Q: How does a binder grip a mostly helical surface where acidic side chains surround a small hydrophobic patch? That is the problem at this site on acyl carrier protein, and the binder is a nanobody.

Target: MSDIADRVKNIVVEHLGVDADKVVEGASFIDDLGADSLDTVELVMAFEEEFGVEIPDDAAEKILTVKDAVSFLEESAS

Starting nanobody: QVQLQESGGGLVQAGGSLRLSCVASGRDVSRLAIVWFRQAPGKERKFVAAIVRGLTEYAESVKGRFTISRDNAKNTVHLQMNSLKPEDTAVYYCHSYSRYRKEDYWGKGTQVTVSS

A model of the two together, with the target as the first chain:
């Protein structure tokens, strides 16, 4: 598992209070992990802080799963 | 460190309007979660409205009367309060939080008094 994926998973586990076993790549923040709209916005802000990036609103709207977050952040780091 | 300064409070007649401002320093307001709370005498501090990136939320008791907005150029969040009622009388506090940083910041509050 990539360093980015590990760091994303850790943020999601702590933020949502879910078991790490549930935080798989395909997991939807809202549908699978119990996030509400505020949680998802806060997760985006946490990713920005952790990785030192800006996530535009139009990109943030497309970050719906753990894989979406990891993919965006991997592209931003390359 | 984030510092928050509220302004715009005062005495107003029922049915009137006030515009509160919360000026942030130390960080861009666009990167902050900003929440307004209010505390009436003898009551607990209660949620009023929040702006977090593009998401706005309101307490049911203020929906349709209060509007939260952000002015990035002035690093300020506003709370426009219309159709004010005596029960809106309270000290209004600007609050910022980060769950990632595990930080909370509070302004000193601004008094709003709505007379009948």
């Amino acid at each position: 598992m990539s360093d980015i994926a590990d760091r994303v998973k850790n943020i999601v586990v702590e933020h949502l209070g879910v078991d790490a076993d549930k935080v798989v790549e395909g997991a939807s923040f809202i549908d699978d992990l119990g996030a509400d709209s505020l949680d998802t916005v806060e997760l985006v802000m946490a990713f920005e802080e952790e990785f030192g990036v800006e996530i535009p609103d139009d990109a943030a709207e497309k970050i719906l799963t753990v894989k979406d977050a990891v993919s965006f952040l991997e592209e931003s780091a390359s | 460190q984030v510092q928050l300064q509220e302004s715009g409070g005062g005495l107003v007649q029922a049915g009137g309007s006030l515009r509160l401002s919360c000026v942030a320093s130390g960080r861009d307001v666009s990167r902050l979660a900003i929440v307004w709370f209010r505390q009436a005498p003898g009551k607990e501090r209660k949620f009023v409205a929040a702006i977090v990136r593009g998401l706005t939320e309101y307490a049911e008791s203020v929906k349709g009367r209060f509007t939260i907005s952000r002015d990035n150029a002035k690093n300020t969040v506003h709370l426009q309060m219309n159709s004010l009622k005596p029960e809106d009388t309270a000290v209004y506090y600007c609050h910022s939080y980060s769950r990632y940083r595990k930080e909370d910041y509070w302004g000193k509050g601004t008094q709003v008094t709505v007379s009948s």

A: It has to cover nonpolar groups without stranding carboxylates away from water or a partner. Every structure and outcome here is predicted by a model, not measured. Numbering runs sequentially along each chain rather than by an antibody scheme. Each step makes substitutions in the baseline, the best nanobody so far.

Q: Does Arg27Lys/Arg101Glu sacrifice binding strength?

A: Yes, predicted strength falls sharply. In the baseline, CDR3's Arg101 forms a salt bridge with target Glu49, which CDR1's Arg27 grazes. The variant cannot be placed reliably. Repulsion between the new glutamate and Glu49 is a plausible cause, though neither substitution is tested alone.

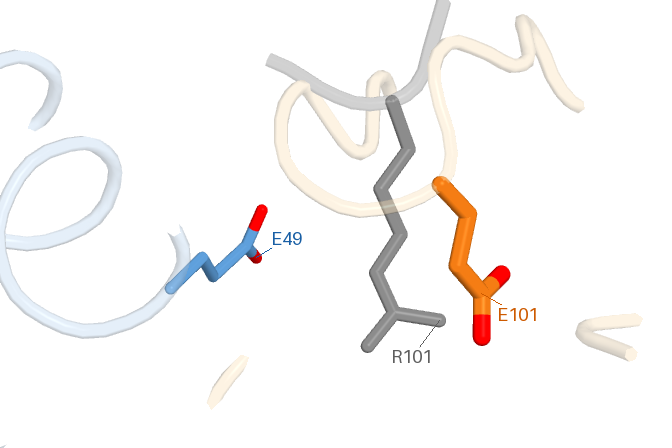
Arg101Glu beside target Glu49, with the old side chain gray, the new one orange and the target blue. Here and below, any dashes link polar atoms that lie close in one sampled model; the discussion ignores those that don't recur across predictions.

Q: Does Ala33Ile/Asp104Glu weaken the interaction?

A: No, the modelled interaction tightens, and this becomes the baseline. In CDR1, Ala33 only brushes target Met45, whereas isoleucine rests against Met45 and Glu42. CDR3's position 104 makes no lasting contact either way, so better packing is the likelier explanation. The gain comes although binder Arg31 loses its salt bridge to target Glu54, and binder Arg53 its contact with target Val44.

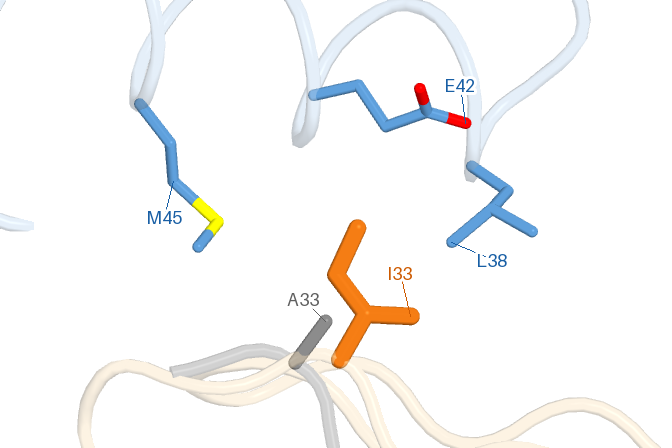
Ala33Ile with target Leu38, Glu42 and Met45.

Q: Would Leu55Tyr/Tyr100His bind any differently from the baseline?

A: Yes, far more weakly in the prediction. Tyrosine at CDR2's position 55 meets target Ser37, Leu38 and Val41, as leucine does. Histidine in CDR3 keeps the packing on target Ala46 and the hydrogen bond to Glu50, but trades Glu49 for Ile11. Such similar contacts do not explain so large a loss.

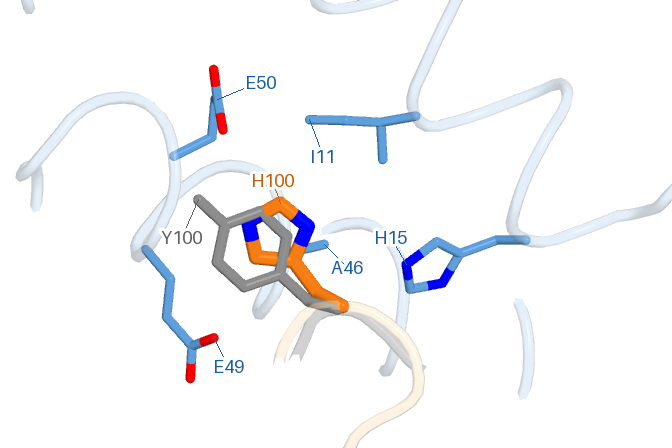
Tyr100His with target Ile11, Ala46, Glu49 and Glu50.

Q: Is Arg31Lys/Val52Ala enhancing, neutral or detrimental for affinity?

A: Enhancing, as computed, and both substitutions carry forward. CDR1's Lys31 recovers the salt bridge to target Glu54, where arginine only skims Met45. In CDR2, Val52 lies against target Val41 and Met45, while alanine hardly reaches Leu38 and Val41. The charge pair may help, or the smaller residue may let its neighbours settle.

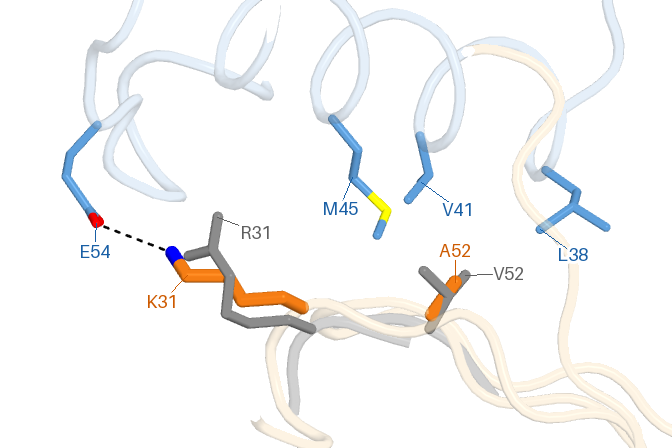
Val52Ala and Arg31Lys with target Leu38, Val41, Met45 and Glu54.

Q: Is Ala52Phe/Arg99Ser expected to enhance or reduce affinity?

A: It is expected to reduce it greatly. No dependable binding mode emerges. Serine removes a CDR3 arginine that lies against target His15 and pairs with Asp39 and Glu42. Phenylalanine adds a large ring near target Leu38 and Val41, where it may not fit. Either could be responsible.

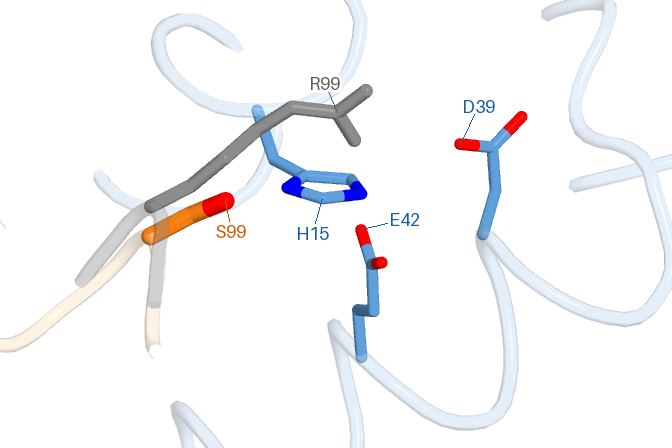
Arg99Ser with target His15, Asp39 and Glu42.

Q: Does Ala50Leu/Gly54Arg cost binding strength?

A: No, predicted strength improves, giving a new baseline. Neither original CDR2 residue holds a steady contact. Now Leu50 reaches target Leu38, and Arg54 forms salt bridges with target Asp57, Asp58 and Glu61. Both suit their surroundings chemically, so the credit belongs to the pair.

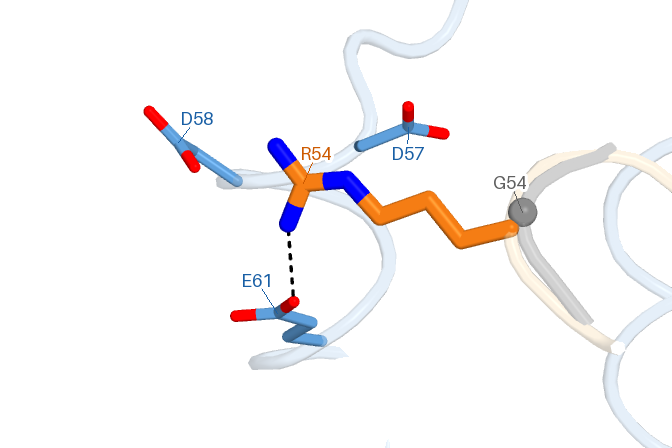
Gly54Arg with target Asp57, Asp58 and Glu61.

Q: Does Ile33Leu/Arg54Glu weaken the interaction?

A: No, the modelled interaction is essentially unaffected, and the baseline stays. Leucine shifts packing from target Met45 to Glu42. Glutamate gives up the arginine's salt bridges and puts a like charge beside target Asp57, while binder Arg53 regains target Val44. The lost bridges may be worth little, perhaps because water competes for them.

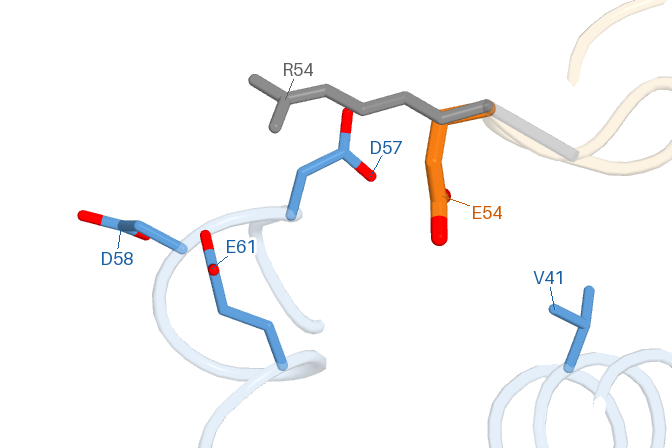
Arg54Glu with target Val41, Asp57, Asp58 and Glu61.

Q: Would Lys31Arg/Arg54Ser bind any differently?

A: No, essentially no differently in the prediction, so neither is kept. Arg31 loses lysine's bridge to target Glu54, and Ser54 scarcely meets target Asp57. Binder Arg53 again picks up target Val44. Unless that compensates, the salt bridges from both positions seem dispensable.

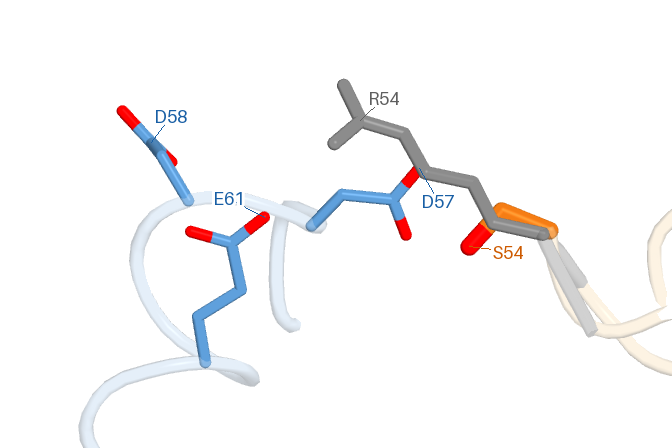
Arg54Ser with target Asp57, Asp58 and Glu61.

Q: How does Ile33Leu/Arg54Lys classify: enhancing, neutral or detrimental?

A: Neutral for computed affinity, leaving the baseline in place. Leucine again moves to target Glu42, and binder Arg53 gains target Val44. Lysine touches target Asp57 and bridges only to Glu61. With the same Leu33, lysine and glutamate fare alike, which suggests that charge at binder position 54 matters little.

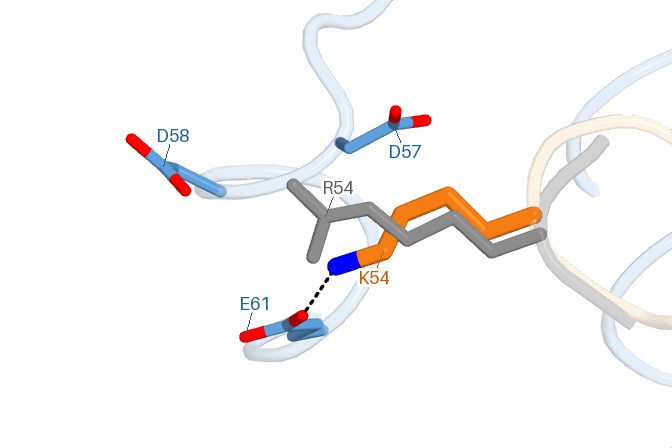
Arg54Lys with target Asp57, Asp58 and Glu61.

Q: Is Leu55Phe/Tyr97Ile expected to raise or lower affinity?

A: It is expected to lower it. Phenylalanine retains leucine's contacts with target Ser37, Leu38 and Val41. CDR3's Tyr97 leans on target Glu42 and hydrogen-bonds to it, while isoleucine does neither. That loss is the visible suspect, although an aromatic ring at binder position 55 may also cost something.

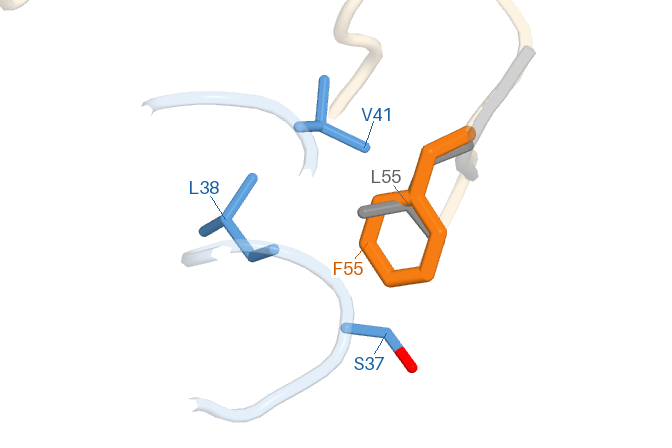
Leu55Phe with target Ser37, Leu38 and Val41.

Q: Does Ile33Ala/Leu50Ala sacrifice binding strength?

A: Yes, a great deal of predicted strength is lost. Ala33 touches target Glu42 instead of Met45, and Ala50 has only a glancing contact with target Leu38. Binder Arg99 also loses its bridge to target Asp39, and Arg101 its packing on Glu49, though Lys102 gains packing on Glu14. The larger aliphatic residues probably cover the hydrophobic patch and help seat CDR3.

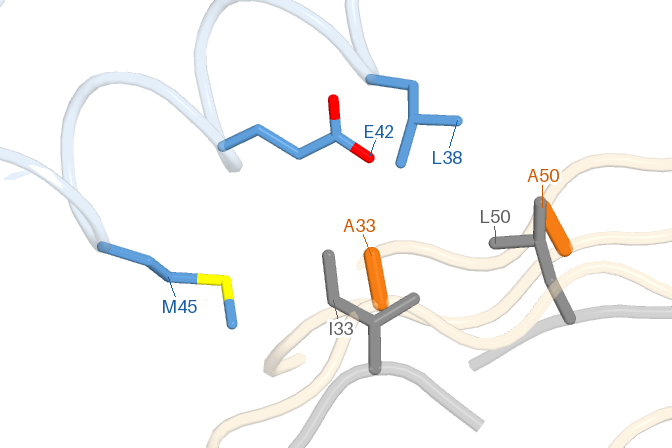
Ile33Ala and Leu50Ala with target Leu38, Glu42 and Met45.

Q: Does Lys31Phe/Arg53Ile weaken the interaction?

A: Yes, it weakens the modelled interaction severely. CDR2's Arg53 lies across target Val41 and Met45, bridges to Glu48 and Asp57, and hydrogen-bonds to the target's Ile55 backbone. Isoleucine merely rests on Asp57. Phe31 loses the bridge to target Glu54, but that loss is tolerated in Lys31Arg/Arg54Ser, making Arg53's removal the likelier cause.

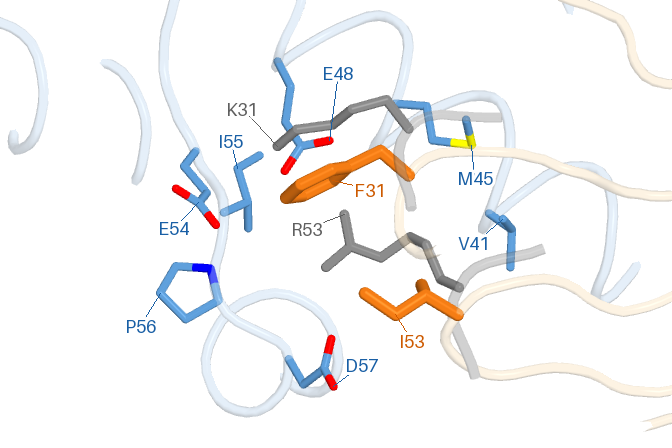
Arg53Ile and Lys31Phe with target Val41, Met45, Glu48, Glu54, Ile55 and Asp57.

Q: Would Arg99Ser/Lys102Asn bind any differently from the baseline?

A: No, predicted binding is about the same, and the baseline stands. Ser99 gives up the bridges to target Asp39 and Glu42 and a hydrogen bond to the His15 backbone. Asn102, also in CDR3, loses the bridge to target Glu14. These contacts appear optional, which points toward phenylalanine as the trouble in Ala52Phe/Arg99Ser, although the baseline differs between the steps.

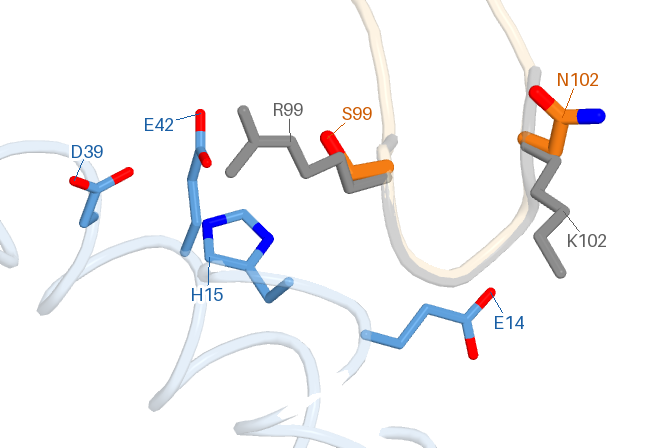
Arg99Ser and Lys102Asn with target Glu14, His15, Asp39 and Glu42.

Q: Is Arg53Val/Tyr100Lys enhancing, neutral or detrimental?

A: Strongly detrimental to computed affinity. The variant has no trustworthy placement, so its contacts are unknown. Valine cannot reproduce arginine's reach to target Glu48 and Asp57, and lysine lacks the ring that covers target Ala46, Glu49 and Glu50. Either loss, or both, could account for it.

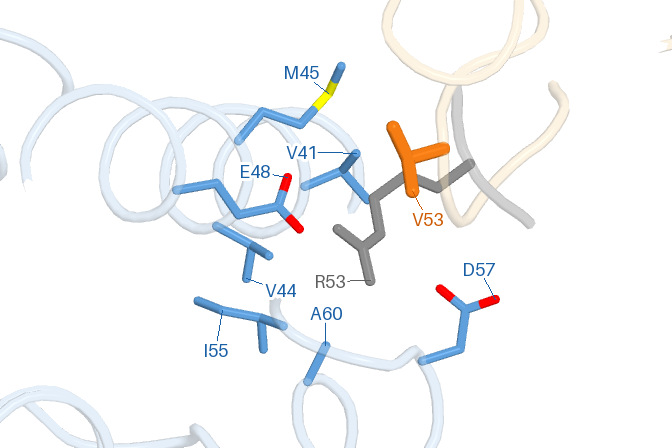
Arg53Val laid onto the baseline's pose, with target Val41, Met45, Glu48, Ile55 and Asp57.

Q: Is Ile33Trp/Arg101Asn expected to enhance or reduce affinity?

A: A large reduction is expected. Again the binding mode is uncertain. Tryptophan may be too bulky for isoleucine's place against target Met45, and asparagine cannot keep arginine's salt bridge to target Glu49. Their effects cannot be separated.

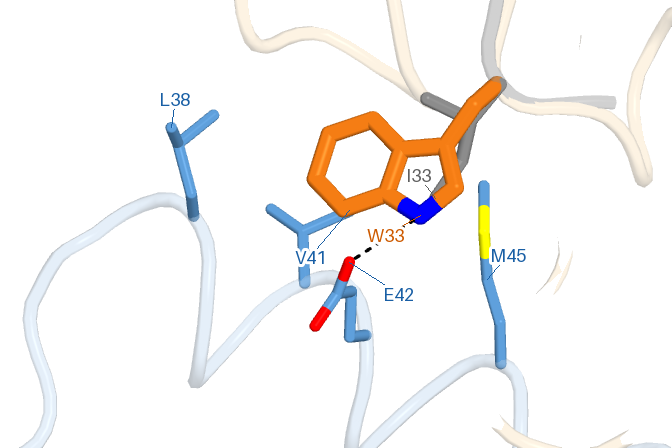
Ile33Trp with target Leu38, Val41, Glu42 and Met45.

Q: Does Arg54Thr/Lys102Glu give up binding strength?

A: No, predicted strength is preserved, and the baseline is unchanged. Threonine still touches target Asp57 but makes no salt bridges, Glu102 lets go of target Glu14, and binder Arg53 regains target Val44. Even a charge reversal seems tolerable at binder position 102, perhaps because the side chain can face the solvent.

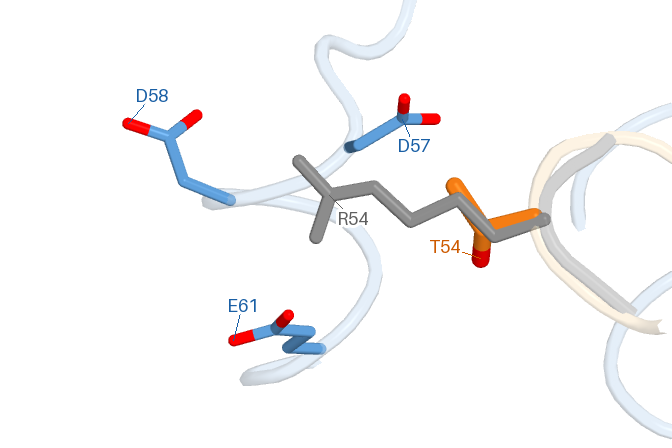
Arg54Thr with target Asp57, Asp58 and Glu61.

Q: Which design comes out best?

A: The one carrying Arg31Lys/Ala33Ile/Ala50Leu/Val52Ala/Gly54Arg/Asp104Glu. It is predicted to bind far better than the starting nanobody, with a confidently modelled interface.

Final nanobody: QVQLQESGGGLVQAGGSLRLSCVASGRDVSKLIIVWFRQAPGKERKFVALIARRLTEYAESVKGRFTISRDNAKNTVHLQMNSLKPEDTAVYYCHSYSRYRKEEYWGKGTQVTVSS

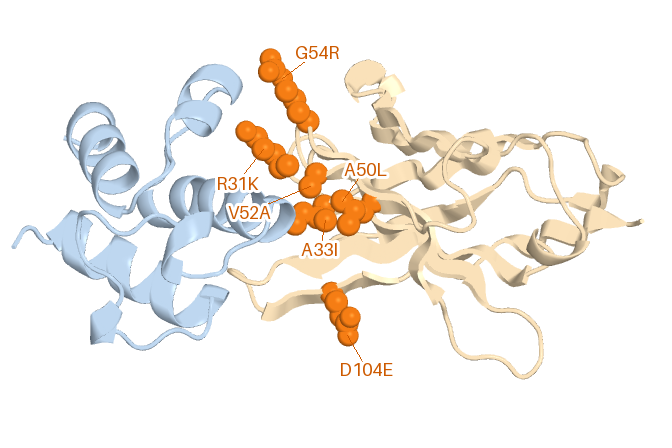
The whole final complex, with the target pale blue, the binder pale orange and side chains that differ from the start as orange spheres.

Q: What does this target want from a binder?

A: The predictions favor medium-sized aliphatic side chains over the hydrophobic patch: binder Ile33 on target Met45, Leu50 on Leu38, and Leu55 on Leu38 and Val41, with a small residue at binder position 52. Leucine also seems acceptable at 33. They favor keeping binder Arg53, whose long chain and charged tip serve both the patch and its acidic border. Binder Tyr97, Tyr100 and Arg101 also look worth keeping, facing target Glu42, Glu50 and Glu49 respectively. Because substitutions come in pairs, these assignments are inferences.

Positive charge is not rewarded everywhere, since binder positions 31, 54, 99 and 102 can lose salt bridges with little computed effect. The predictions disfavor designs that shrink both 33 and 50, put aromatic bulk at 33, 52 or 55, or replace Arg53, Tyr97, Tyr100 or Arg101.